Engineer: An arginine sits in the middle of a helical face of ribosomal protein uL29, our target from a Patescibacteria bacterium. What surrounds it?

The target sequence: MKLKEIRAKSVSDLQKLLAEKRETLRDIRFKVSQNQHKNYNELGVLKSDIAQILTVMKEMKLVDELSNKDSK

The starting nanobody: DVQLVESGGGLVQPGGSLRLSCAYSGSVSSIFAVDWYRQAPGKERELVAGIIKGSSKYADSTNYADSVKGRFTISRDSAKNTVYLQMNSLKPEDTAVYYCNAETYRRGELYNYWGQGTQVTVSS

The two are predicted to dock like this:
Amino acid sequence: MKLKEIRAKSVSDLQKLLAEKRETLRDIRFKVSQNQHKNYNELGVLKSDIAQILTVMKEMKLVDELSNKDSK
Amino acid sequence: DVQLVESGGGLVQPGGSLRLSCAYSGSVSSIFAVDWYRQAPGKERELVAGIIKGSSKYADSTNYADSVKGRFTISRDSAKNTVYLQMNSLKPEDTAVYYCNAETYRRGELYNYWGQGTQVTVSS
């Protein structure tokens, strides 16, 4: 998924997309731990997609709110 | 690094309720999601519920396994650095060790941190 496509999405769409990709990542991680999934390229693509979504949401200052509560 | 401590497990009768707590500490600002998993004897660890942290502009996003929808509620208290799992209408098949997992995003990298687990037993 390209960064340009991610930047074109609304916050609501990004939240939904993030939830969907996290679910897929959890499922693949689980299958890998059981030796039932041999295509590790899919895992890397999902991690990259999630990282890009989080970066764009952070640019919107949406992920960063908790940092202020935990400053010490 | 992030540390997680689960609590609130115990023995309960069918139909009963428990509230689990997942207290997190350390580099907590990097946490973007917290999930509850469970593992019953002889079974694989499975997702129960998850919460993706929201912001001042939009609410937290929650999700549930089909087997617990309508019975379990995940919530977050940011002031206490704690995520809760309210478990109602408990059934024997809910018996498992429950784990919380925090997913962090920092400098372009994703990491997961796990707690030690808390036992929930539903039995007459």

Analyst: That is R22, numbering sequentially along each chain. Target residues R26 and R29 extend a basic strip from it, beside a nonpolar patch formed by L18, I50, A51 and L54. All structures and outcomes here come from comparing predicted complexes, with nothing measured.

Engineer: What does S29E+I52V do to the starting nanobody?

Analyst: S29 in CDR1 has no stable partner, while I52 in CDR2 rests on target L18, A19 and R22. The mutant ranks lower, with no reliable pose. Valine may be too short to fill the space, but the glutamate could also be responsible.

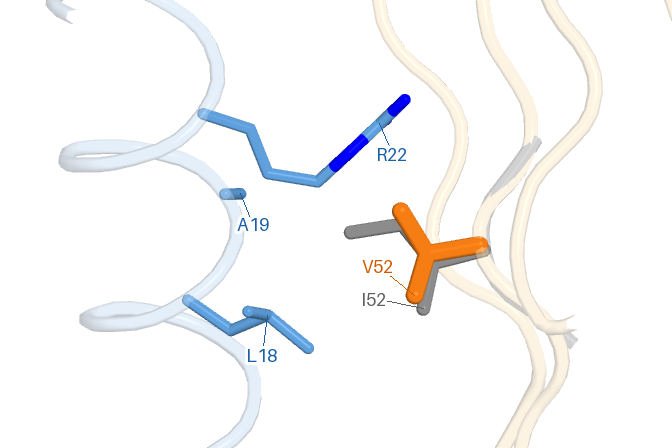
I52V overlaid on the earlier pose near target L18, A19 and R22, with the old side chain gray, the new one orange and the target's residues blue. These views use one predicted model apiece and draw its polar contacts as dashes; only those that persist from model to model count as bonds in the text.

Engineer: And F32Y, in CDR1?

Analyst: F32 lies against target L18, R22 and L54. Predicted binding is improved, making this the current lead. Tyrosine stays on R22 and L54 and adds a hydrogen bond to R22, which plausibly suits a spot where nonpolar surface meets charge.

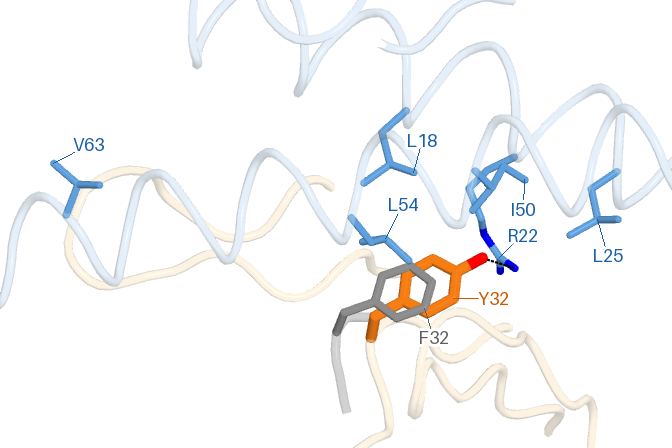
F32Y among target L18, R22, L25, I50, L54 and V63.

Engineer: What about G50W?

Analyst: G50 in CDR2 only grazes target R26. The mutant is predicted to bind far worse and has no dependable placement. There is probably no room for an indole where glycine had only a hydrogen.

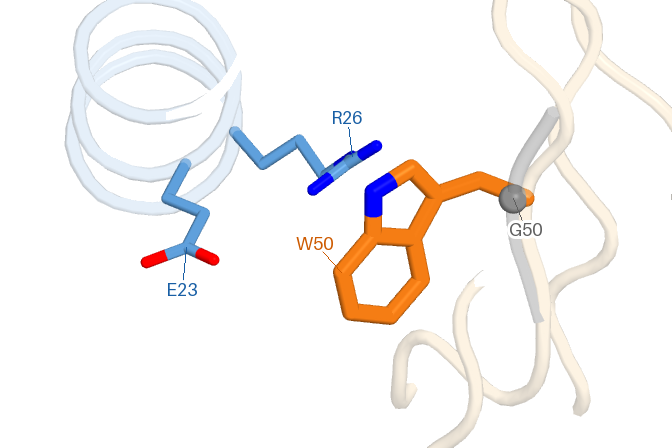
G50W overlaid on the earlier pose beside target E23 and R26.

Engineer: How does I52E+L110G fare?

Analyst: I52 covers target L18, A19 and R22, and L110 in CDR3 leans on target K47 and I50. The pair comes out far behind in the prediction, without a credible pose. Losing two hydrophobic contacts is the likely cost, though their shares can't be separated.

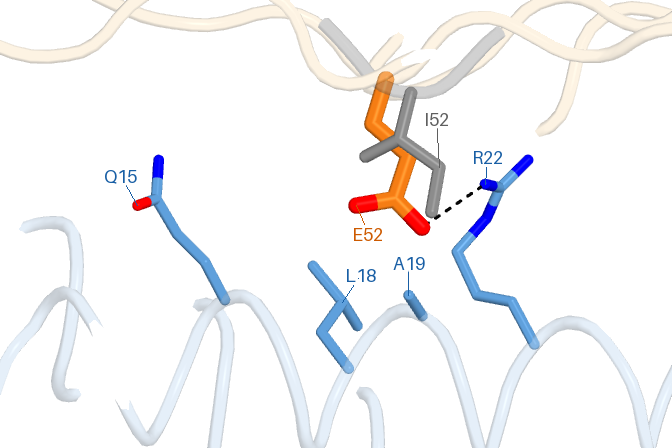
I52E with target Q15, L18, A19 and R22.

Engineer: What happens with Y105L, in CDR3?

Analyst: Y105 sits on target A51, L54 and T55, hydrogen bonding to T55. The swap is predicted to weaken binding. Leucine keeps A51 and L54, but the pose shifts, and the hydrogen bonds from binder Y32 to R22 and from binder A59's backbone to Q15 disappear. The ring may help seat the whole nanobody.

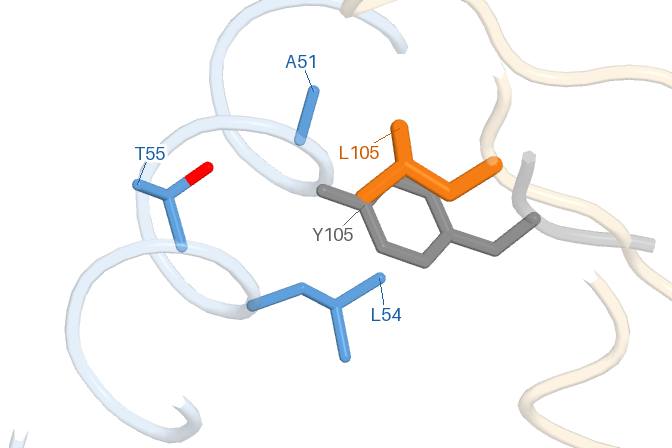
Y105L against target A51, L54 and T55.

Engineer: And N112Q, in the same loop?

Analyst: N112 just brushes target R29. This mutant ranks higher and becomes the current lead, carrying Y32 and Q112. Glutamine settles against R29, presumably because its extra methylene supplies the reach.

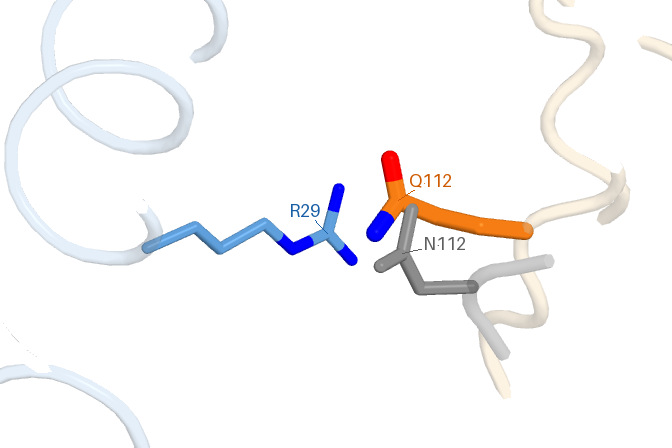
N112Q next to target R29.

Engineer: What does Y32F+Y105F give?

Analyst: Y32 hydrogen bonds to target R22, and Y105 to target T55 and the backbone of A51. Predicted binding is reduced. F32 contacts L18, R22 and L54, F105 contacts A51, L54 and K58, and binder Y37 gains a hydrogen bond to R26. The earlier comparison at 32 suggests that reverting it contributes, leaving F105's effect unclear.

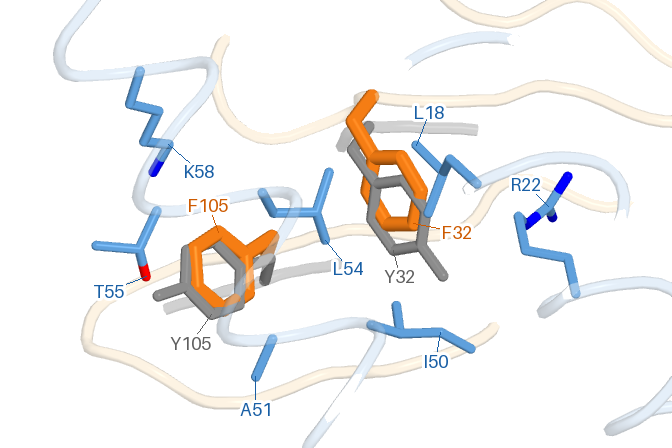
Y32F+Y105F with target L18, R22, I50, A51, L54, T55 and K58.

Engineer: How about Y32I?

Analyst: The tyrosine ring spans target R22 and L54. The mutant ranks far lower, and its position on the target is uncertain. Hydrophobicity alone seems insufficient, as a short, branched side chain can't mimic a flat ring.

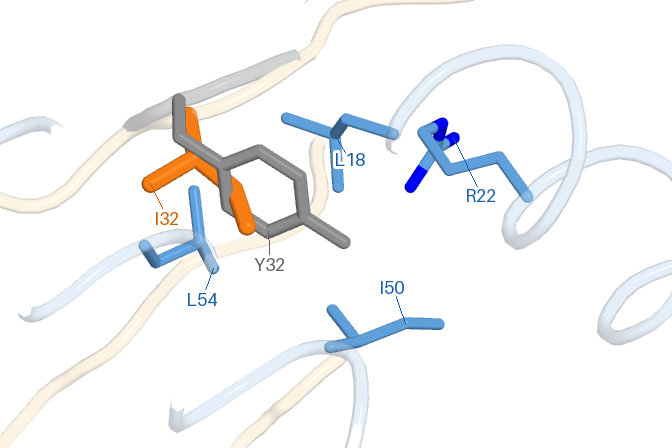
Y32I overlaid on the earlier pose among target L18, R22, I50 and L54.

Engineer: What about Y58F, in CDR2?

Analyst: In the current lead, Y58 touches target V11. Predicted binding is essentially unchanged, so tyrosine stays. Phenylalanine meets V11, Q15 and M57, suggesting that the hydroxyl matters little here.

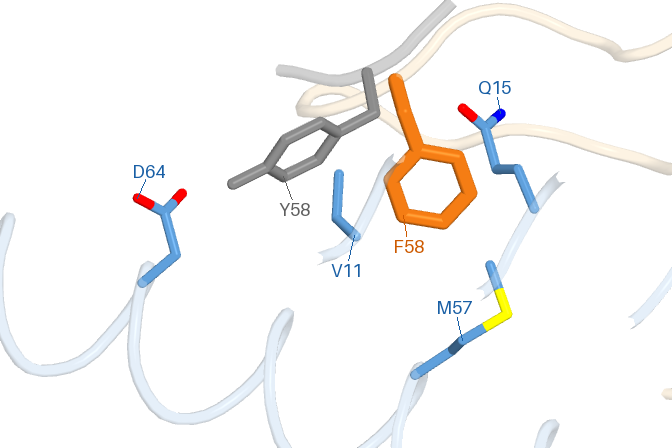
Y58F near target V11, Q15, M57 and D64.

Engineer: And Y105L, now with Q112 present?

Analyst: Here Y105 rests on target A51 and L54 and hydrogen bonds to T55 and the A51 backbone. The mutant is predicted to bind far worse, with no trustworthy pose. Leucine again seems a poor substitute for the ring, though the contacts don't explain the larger drop.

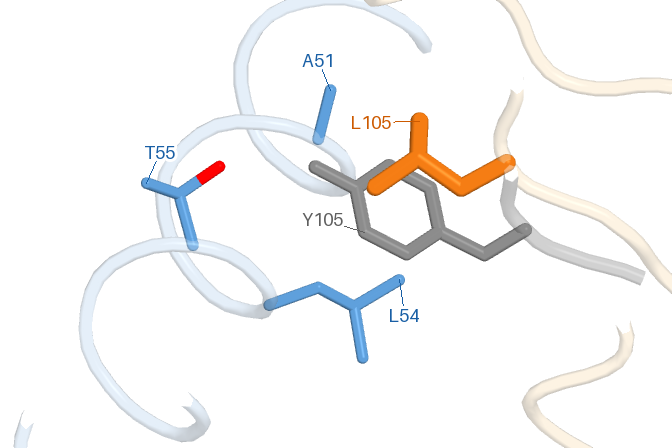
Y105L beside target A51, L54 and T55.

Engineer: What does Y32W do?

Analyst: It replaces the tyrosine that lies on target L54 and hydrogen bonds to R22. The two rank about level, and Y32 is kept. Tryptophan lacks that bond but covers L18, R22, I50 and L54, so broader packing may compensate.

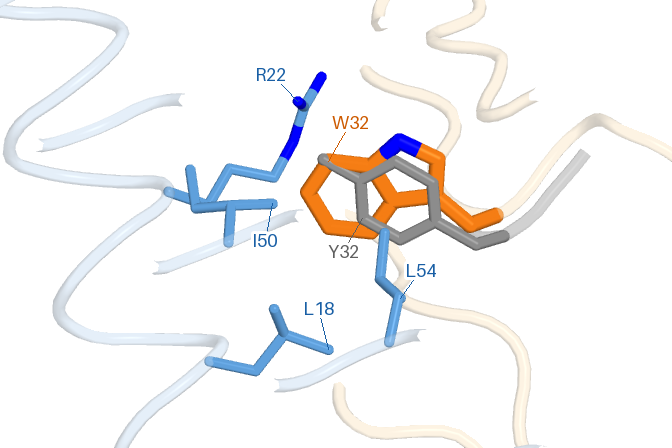
Y32W among target L18, R22, I50 and L54.

Engineer: How does K57I+Y105F compare?

Analyst: K57 in CDR2 touches target D64, while Y105 has its packing on target A51 and L54 and its two hydrogen bonds. The pair comes out ahead in the prediction and joins Y32 and Q112 in the current lead. I57 nestles against M60, K61 and D64, and F105 keeps A51 and L54. Added nonpolar contact at 57 may offset the lost bonds, but neither swap appears alone, so the credit belongs to the pair.

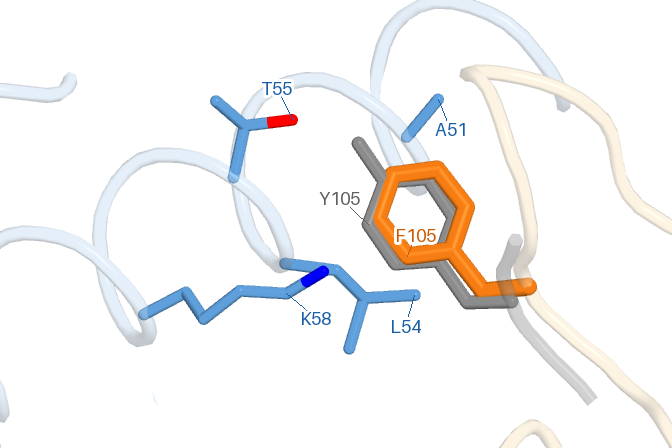
Y105F with target A51, L54, T55 and K58.

Engineer: With arginine nearby, what about Y32D?

Analyst: Y32 still bonds to target R22 and lies across it and L54. Predicted binding is sharply reduced, and no convincing pose emerges. Aspartate offers a complementary charge, but is probably too short and too polar to cover L54.

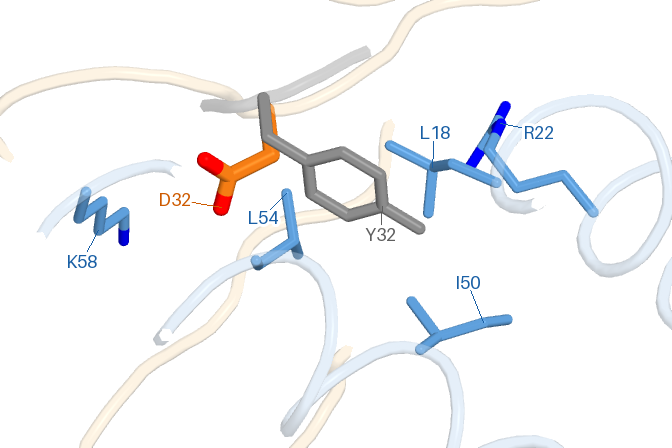
Y32D near target L18, R22, I50, L54 and K58.

Engineer: And Y32Q?

Analyst: Starting from those same R22 and L54 contacts, this mutant ranks far lower. Glutamine retains only L54. An ability to hydrogen bond apparently can't replace an aromatic surface.

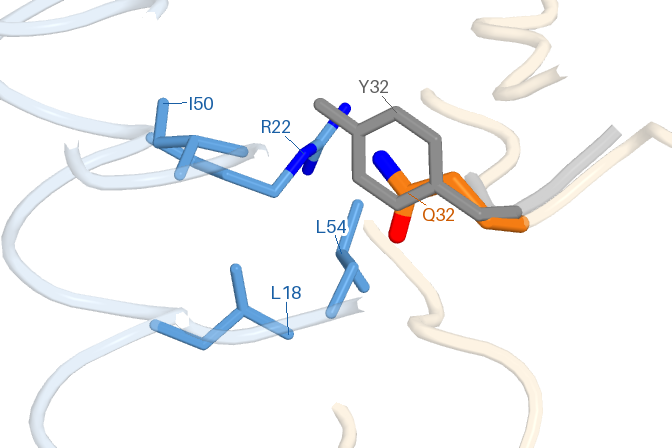
Y32Q among target L18, R22, I50 and L54.

Engineer: What happens with S56N, in CDR2?

Analyst: S56 makes only glancing contact with target K61 and E65. The swap is predicted to weaken binding greatly, leaving the pose unresolved. Such light contacts don't explain that, though the loop may need a small residue here.

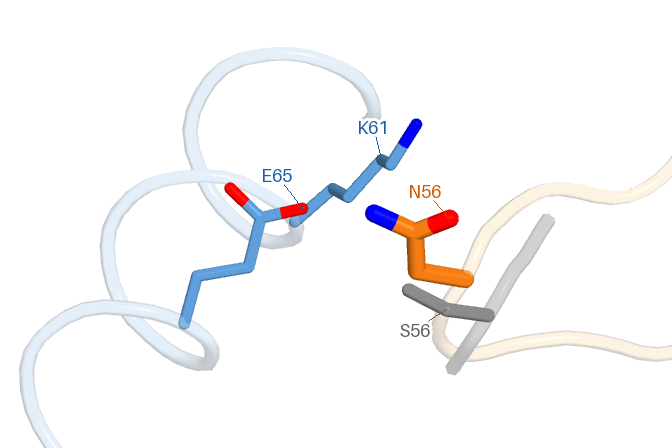
S56N overlaid on the earlier pose near target K61 and E65.

Engineer: How about D35S+Y58T?

Analyst: D35 in CDR1 forms salt bridges with target R22 and R26, and Y58 now rests on target V11, Q15 and M57. The mutant comes out far behind in the prediction and docks differently. S35 merely skims target K58 and L62, and T58 has no lasting partner. Either loss could have dislodged the nanobody.

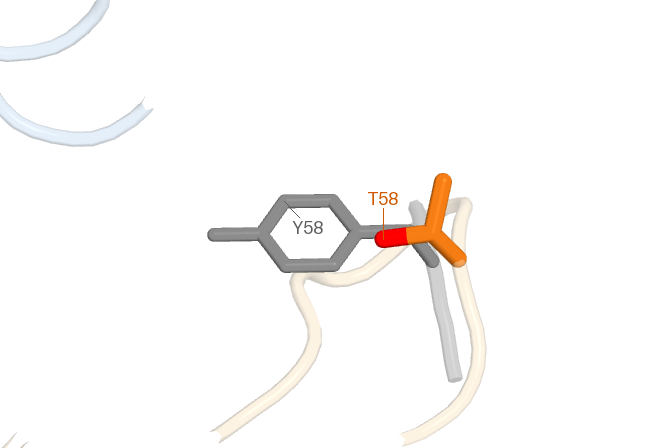
Y58T with the old binder overlaid on the new pose and no target residue close enough to draw.

Engineer: And D35N by itself?

Analyst: D35 bridges target R22 and R26. The mutant is predicted to bind far worse, with no reliable placement. Asparagine is nearly the same size but neutral, which points to the charge as what matters.

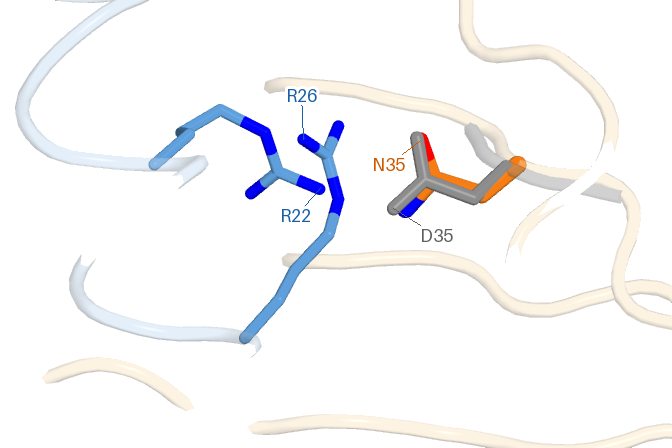
D35N overlaid on the earlier pose beside target R22 and R26.

Engineer: What does E103Y do?

Analyst: E103 in CDR3 forms salt bridges with target R22 and R29. The mutant ranks far lower and finds no settled pose. Tyrosine removes the charge and adds bulk among the arginines, and either could be costly.

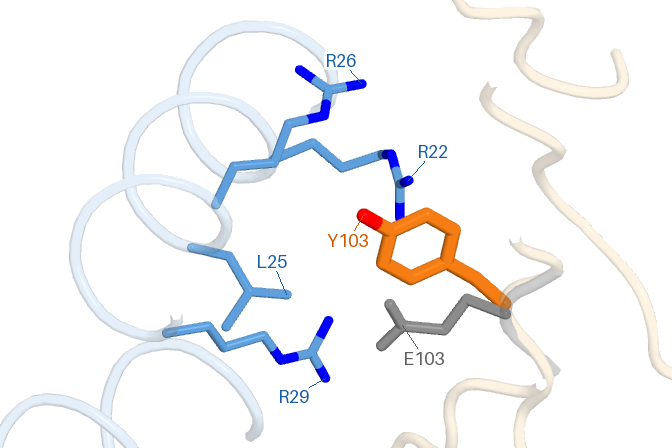
E103Y overlaid on the earlier pose among target R22, L25, R26 and R29.

Engineer: Which design is best overall?

Analyst: The one carrying F32Y+K57I+Y105F+N112Q. It is predicted to bind far better than the start, with moderate confidence in the interface. In this model, binder Q112 also hydrogen bonds to target R29.

Its sequence: DVQLVESGGGLVQPGGSLRLSCAYSGSVSSIYAVDWYRQAPGKERELVAGIIKGSSIYADSTNYADSVKGRFTISRDSAKNTVYLQMNSLKPEDTAVYYCNAETFRRGELYQYWGQGTQVTVSS

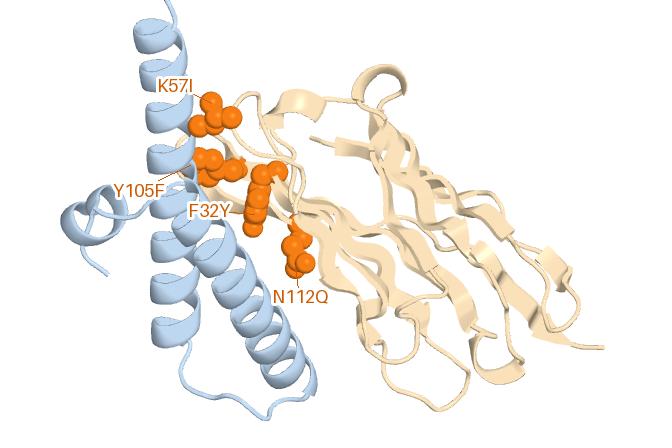
The whole final complex, with the target pale blue, the binder pale orange and the side chains that differ from the start as orange spheres.

Engineer: So what does this target want from a binder?

Analyst: The predictions favor acidic side chains facing its arginines: binder D35 for R22 and R26, and E103 for R22 and R29, with glutamine at 112 also reaching R29. They favor aromatic rings over target L54, with tyrosine or tryptophan at binder position 32 and tyrosine or phenylalanine at 105. Either of the latter two rings serves at 58.

Binder I52, I57 and L110 supply nonpolar packing around that core, although the evidence for each comes from paired swaps. The predictions argue against removing either acid, putting a nonaromatic residue at 32 or leucine at 105, and enlarging the binder's small G50 or S56.